Interviewer: The target is the OCT domain of the GTPase Obg from Mycobacterium marinum.

Its sequence is: PVPVDDSGFDVQADGHGGFVVTGARPERWIGQTNFDNDEAVGYLADRLARLGVEEELLRLGAKPGCAVTIGEMTFDWEP

The starting nanobody, numbered sequentially like the target, is: EVQLVESGGGVVQPGGSLRLSCAASGFMFSRYDMYWYRQAAGIERELIASIVTGGNTRYVDSVKGRFTISRDNSENTMYLQMNSLRAEDTGLYYCAKSNIPGPWRLTSGKGLDYWGQGTLVTVSS

A model of the two together, with the target as the first chain:
């Protein structure tokens, strides 16, 4: 069987002006984050930045106010 | 411990000006979007202005052209300059921080909400 590659991510337009981020790591990070904990949420933001999710959304032209979904969570994009 | 302390409120006549301050501590101020809300008696708090970490600002229509939000990251302080005040601006003004560092904003009802105690603005003749 082909090993699961969890080193990357993908960003796709959702057809409604927003985007969906997929990938083993960003989805796992969302699932592991206690959103009631400021340090955990800050850590998540750092990891998404280091992985390049913010850069990819900018490259794809994500507009301020659009929705970005990662795993079970939806964020507003506010560059 | 996150703390947000508003100041600068007071009593002012219609047409007057006030400058509100929000002193922040307990978090990396420069990483978070910041907001001003206001609450008139008997009404739910309303968002009136926001400033993102990149410096872009947004305002509700009722305050555009009259209010200016700003931040000084070196002093961990956000401001609201309020000009051409009207009686309808009377209320308790709160600062708030985003619950995730920019450029992200969590959907309402997620994460912890952090608010100051508020500073009272009364516009009356």
């Amino acid at each position: 069987p082909v090993p699961v590659d969890d080193s990357g991510f993908d960003v796709q337009a959702d057809g409604h002006g927003g985007f969906v981020v997929t990938g083993a790591r960003p989805e796992r990070w969302i699932g592991q984050t206690n959103f009631d904990n400021d340090e955990a949420v800050g850590y998540l933001a750092d990891r998404l930045a280091r992985l390049g999710v913010e850069e990819e959304l900018l490259r794809l032209g994500a507009k301020p106010g659009c929705a970005v979904t990662i795993g079970e969570m939806t964020f507003d994009w506010e560059p | 411990e996150v703390q947000l302390v508003e100041s600068g409120g007071g009593v002012v006549q219609p047409g007057g000006s006030l400058r509100l301050s929000c002193a922040a501590s307990g978090f990396m101020f420069s990483r978070y979007d910041m907001y001003w809300y206001r609450q008139a008696a008997g009404i739910e708090r309303e968002l009136i202005a926001s400033i993102v970490t990149g410096g872009n600002t947004r305002y509700v229509d009722s305050v555009k052209g009259r209010f200016t939000i700003s931040r000084d990251n070196s002093e961990n302080t956000m401001y609201l300059q309020m000009n051409s005040l009207r009686a309808e601006d009377t209320g308790l003004y709160y600062c708030a921080k985003s619950n995730i560092p920019g450029p992200w904003r969590l959907t309402s009802g997620k994460g912890l909400d952090y608010w100051g105690q508020g500073t009272l603005v009364t516009v009356s003749s």

Where does it sit?

Designer: Mainly through CDR3, it covers a site where helices, strands and loops meet. Every structure and binding outcome here is computed, not measured.

Interviewer: Each step is compared with the parent sequence, the best so far. What about T to R at position 107, in CDR3?

Designer: Threonine hydrogen-bonds to the backbone of target T74. With arginine, computed binding goes up, and the mutation is kept. It lies against target T74 and D76, and a salt bridge to D76 probably explains the gain.

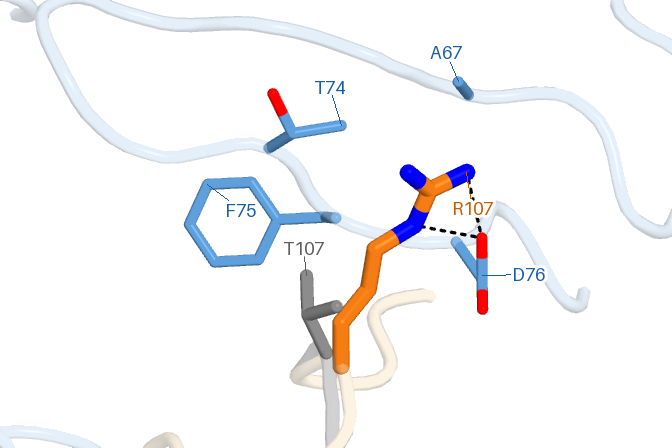
T to R at position 107, with the old side chain gray, the new orange, and target residues including T74 and D76 blue. Dashes in these pictures mark polar contacts in a single prediction; only those that persist from model to model count as bonds in the text.

Interviewer: And L to P at position 106?

Designer: Leucine rests on target F35 and F75. The variant is expected to be a weaker binder. Proline keeps both and adds M73, but binder I100 and P101 lose contacts, suggesting a shifted loop.

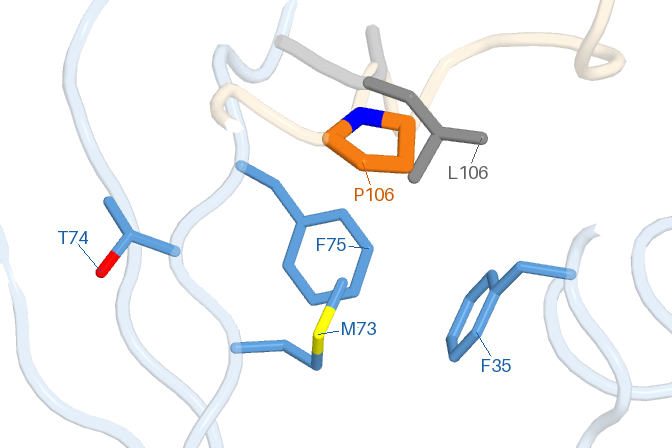
L to P at position 106, beside target F35, M73 and F75.

Interviewer: What about I to V at position 100, also in CDR3?

Designer: Isoleucine touches target V41 and F75. Computed binding goes down. Valine keeps only V41, apparently too short to span this hydrophobic patch.

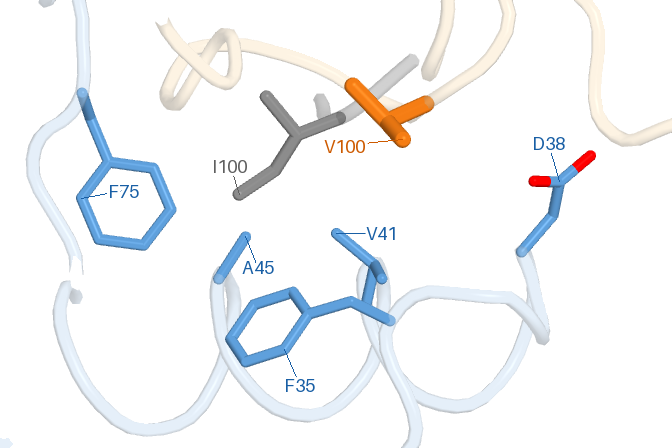
I to V at position 100, near target V41 and F75.

Interviewer: In CDR2, N to Y at position 56?

Designer: Asparagine just grazes target P79. The prediction is a weaker binder. Tyrosine finds no lasting partner, and binder I100 loses target F75, a distant effect with no clear explanation.

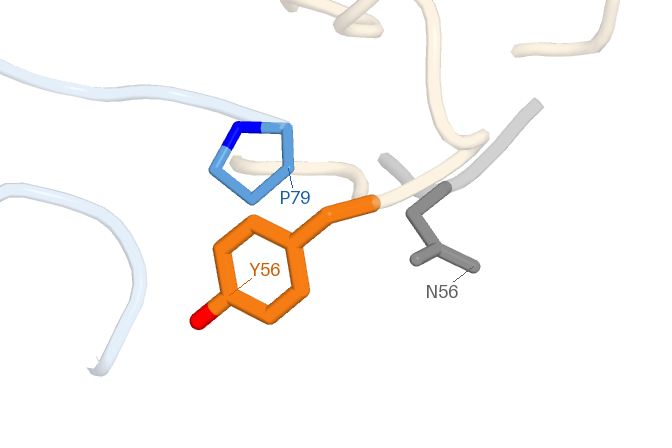
N to Y at position 56, near target P79.

Interviewer: And V to T at position 52, in the same loop?

Designer: Valine only brushes target E78 and P79. Computed binding goes up, making this the parent sequence. Threonine settles against both and hydrogen-bonds to the P79 backbone, as binder N56 now does. A hydroxyl with no extra bulk seems to suit this spot.

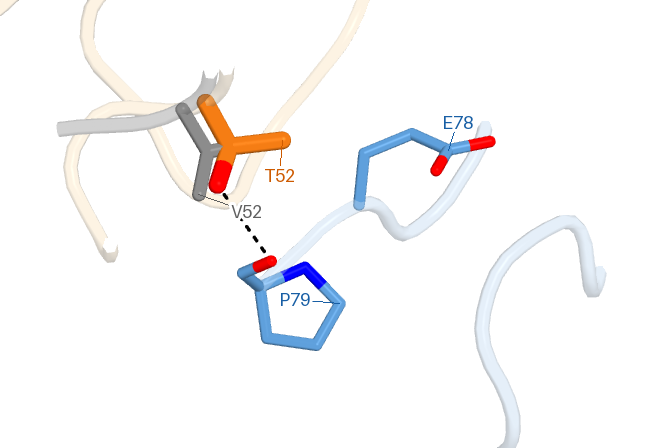
V to T at position 52, with target E78 and P79.

Interviewer: What does W to Y at position 104 do?

Designer: This CDR3 tryptophan nestles among target L48, V53, L57, V68, I70, F75 and W77, and hydrogen-bonds to E54. Computed binding goes down sharply. Tyrosine reaches only target A45, L48, F75 and W77, and the hydrogen bond disappears. The smaller ring probably leaves a hydrophobic pocket partly empty.

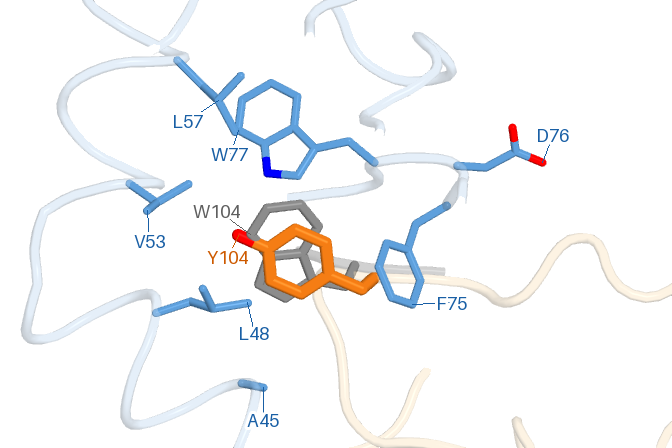
W to Y at position 104, among target L48, F75 and W77.

Interviewer: And Y to F at position 114, late in CDR3?

Designer: Tyrosine leans on target D38 and hydrogen-bonds to it. This variant is expected to bind more weakly. Phenylalanine makes no stable target contact, so the hydroxyl likely holds the ring there.

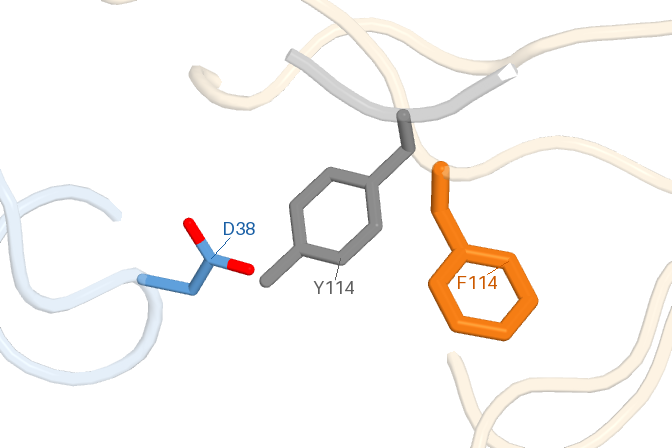
Y to F at position 114, near target D38.

Interviewer: In CDR1, D to N at position 33?

Designer: Aspartate scarcely meets target E78. A stronger binder is expected, and it becomes the parent sequence. Asparagine hydrogen-bonds to the E78 backbone. E78 also gains a hydrogen bond from binder Y35 and switches its salt bridge from binder R58 to R105. Removing a negative charge beside it plausibly relieves repulsion.

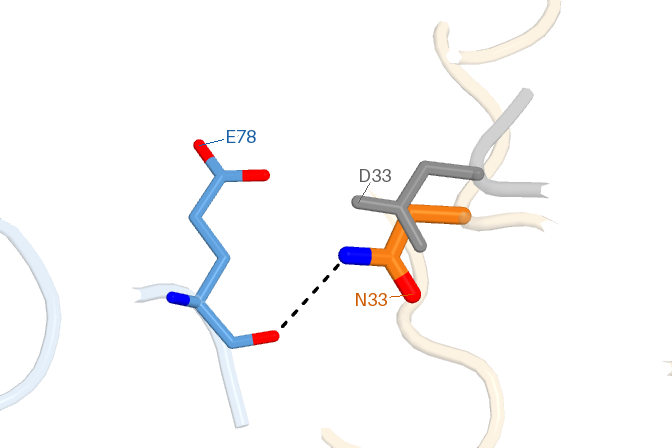
D to N at position 33, beside target E78.

Interviewer: How about P to R at position 103, in CDR3?

Designer: Proline sits against target E54, W77 and P79, with a backbone hydrogen bond to E78. Computed binding falls steeply. Arginine forms a salt bridge with E54 but loses W77, and binder W104 loses its hydrogen bond to E54. The charge pair apparently cannot replace proline's shape.

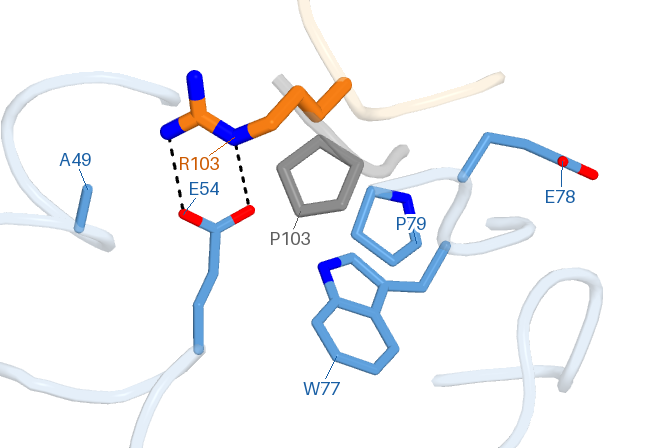
P to R at position 103, with target E54, W77 and P79.

Interviewer: And I to P at position 100?

Designer: Isoleucine now touches target V41, A45 and F75. The result is predicted to be a weaker binder. Proline loses A45, and contacts shift elsewhere. As with valine, reduced reach may be the cause.

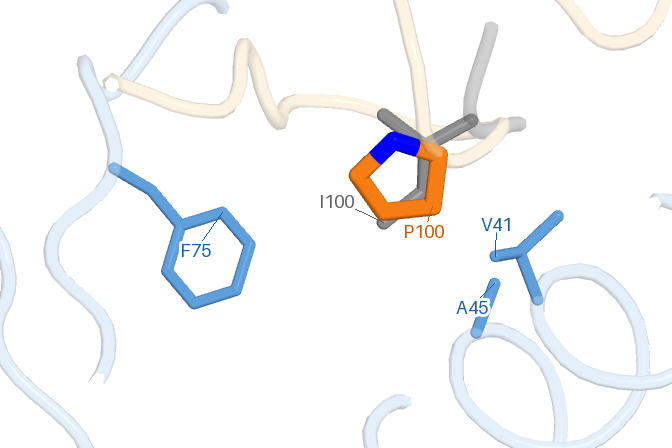
I to P at position 100, near target V41, A45 and F75.

Interviewer: What about P to A at position 103?

Designer: Proline's ring meets target E54, W77 and P79. Computed binding goes down a long way. Alanine retains P79 and the backbone bond to target E78, but probably supplies too little surface and rigidity.

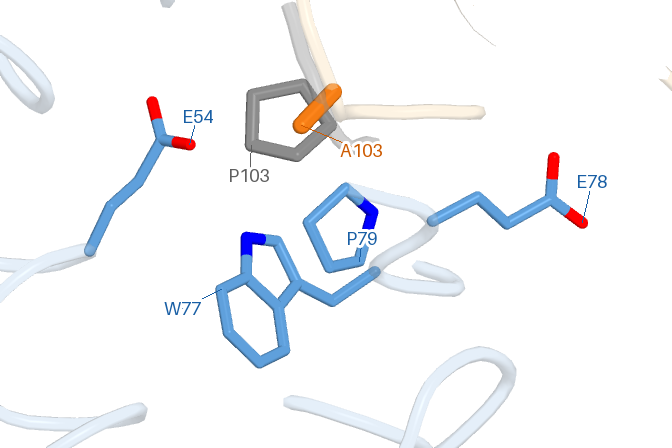
P to A at position 103, with target E54, W77 and P79.

Interviewer: And L to W at position 106?

Designer: Leucine contacts target F35 and F75. Computed binding goes down. Tryptophan adds target V41 and M73, but binder K110 loses M73 and binder L112 loses target D36. The larger ring may displace its neighbours.

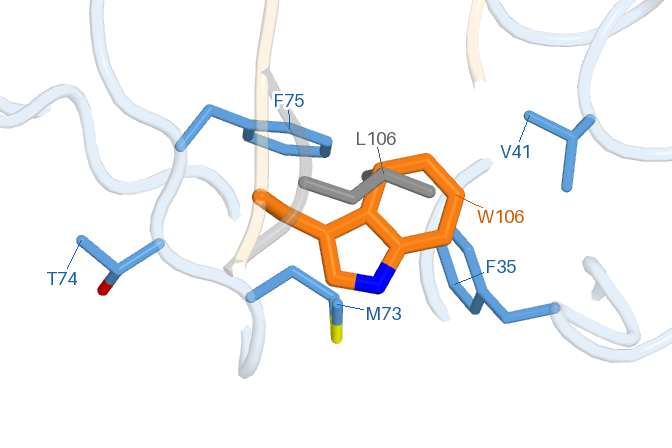
L to W at position 106, among target F35, V41, M73 and F75.

Interviewer: What happens with P to V at position 103?

Designer: Proline's partners are again target E54, W77 and P79. A much weaker binder is expected. Valine keeps all of them and the backbone bond, so these contacts don't explain the drop. Proline's restraint on the backbone may be what matters.

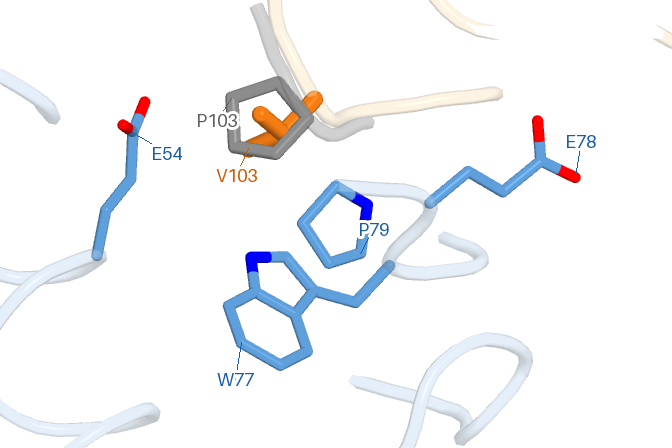
P to V at position 103, beside target E54, W77 and P79.

Interviewer: And R to K at position 105, in CDR3?

Designer: Arginine pairs its backbone with target D76 and forms a salt bridge with E78. Computed binding is about unchanged, so the parent sequence stays. Lysine keeps the backbone bond and touches both acids without the bridge, suggesting that nearby positive charge suffices.

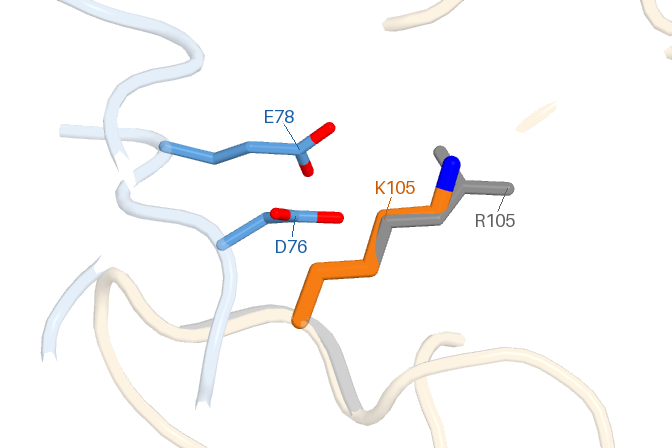
R to K at position 105, with target D76 and E78.

Interviewer: What does L to P at position 106 do in the current parent sequence?

Designer: Leucine still lies on target F35 and F75. Computed binding goes down here too. Proline holds only F75 and, despite contacts gained nearby, seems a poorer fit for this aromatic patch.

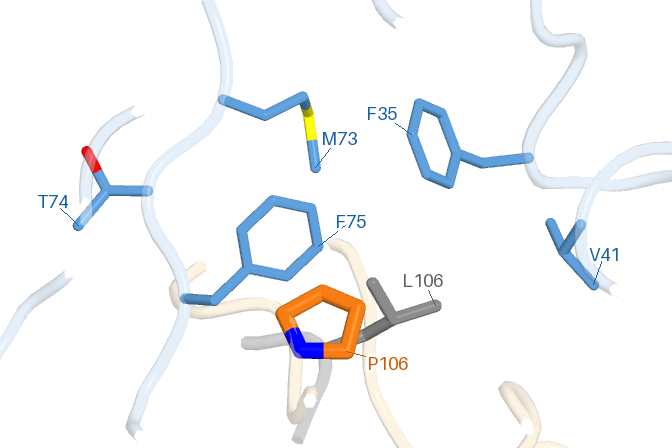
L to P at position 106, near target F35 and F75.

Interviewer: And P to N at position 103?

Designer: Proline rests against target E54, W77 and P79. This step is expected to give a far weaker binder. Asparagine loses W77 and hydrogen-bonds to E54, while binder W104 stops doing so. A polar contact seems a poor trade for the rigid ring.

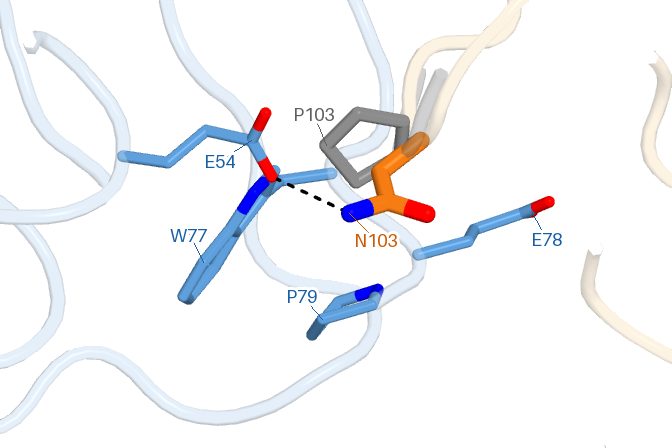
P to N at position 103, with target E54, W77 and E78.

Interviewer: How about T to H at position 52?

Designer: Threonine touches target P79 and hydrogen-bonds to its backbone. Computed binding goes down. Histidine bonds to the backbones of both target E78 and P79, so local contacts don't explain it. Its bulk may shift the binder, whose L112 loses target D36.

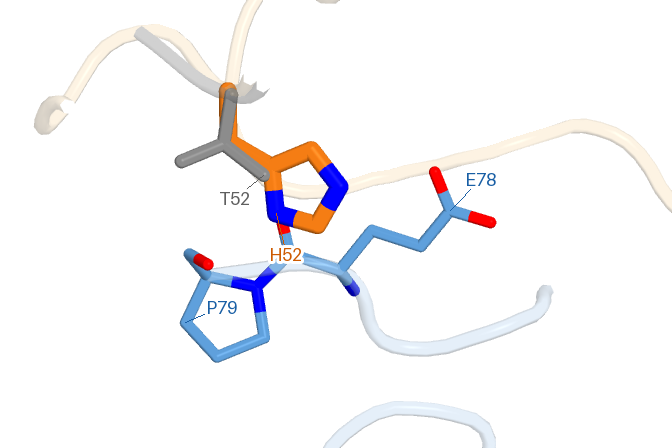
T to H at position 52, beside target E78 and P79.

Interviewer: And R to D at position 105?

Designer: Arginine has its backbone bond to target D76 and salt bridge to E78. Computed binding drops heavily. Aspartate keeps only the backbone bond, and binder Y35 also lets go of E78. The two target acids probably repel the new negative charge.

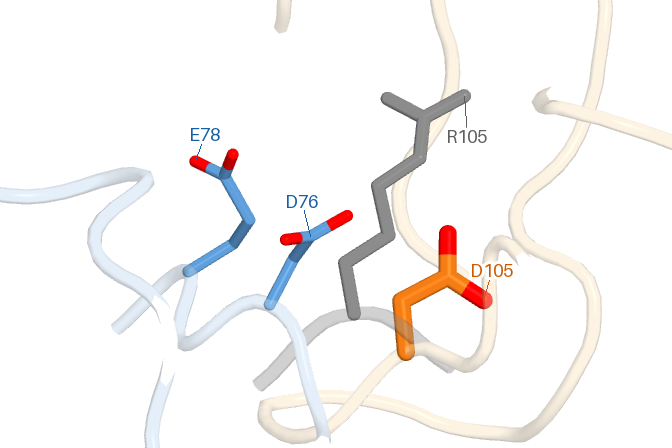
R to D at position 105, near target D76 and E78.

Interviewer: What about P to G at position 103?

Designer: Proline contacts target E54, W77 and P79. The variant is expected to be a much weaker binder. Glycine preserves only the backbone bond to target E78, and likely loosens the loop.

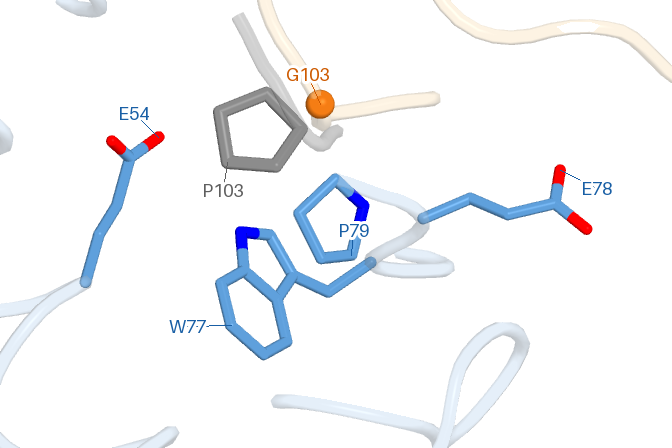
P to G at position 103, with target E54, W77, E78 and P79.

Interviewer: Which design ranks best overall?

Designer: The one combining T to R at position 107, V to T at position 52 and D to N at position 33. It is expected to be a far stronger binder than the start, with a confidently predicted interface.

Its sequence is: EVQLVESGGGVVQPGGSLRLSCAASGFMFSRYNMYWYRQAAGIERELIASITTGGNTRYVDSVKGRFTISRDNSENTMYLQMNSLRAEDTGLYYCAKSNIPGPWRLRSGKGLDYWGQGTLVTVSS

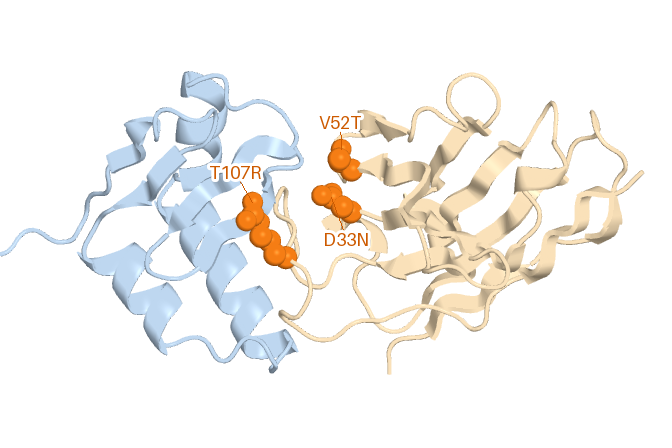
The final complex, with the target pale blue, the binder pale orange and side chains that differ from the start as orange spheres.

Interviewer: So what does this target want from a binder?

Designer: The predictions favor a hydrophobic CDR3 core, with W104 filling the pocket, P103 probably bracing the loop, and I100 and L106 covering target F75. Around it, they favor positive charge at binder positions 105 and 107, facing target D76 and E78. They also favor neutral hydrogen-bonding groups: binder N33 and T52 for the backbone of target E78 and P79, and the hydroxyl of binder Y114 for target D38.

They argue most against replacing P103, shrinking W104 or putting an acid at position 105. Shorter side chains at 100, proline at 106, and bulky rings at 52, 56 or 106 also lower computed binding, even when they add contacts.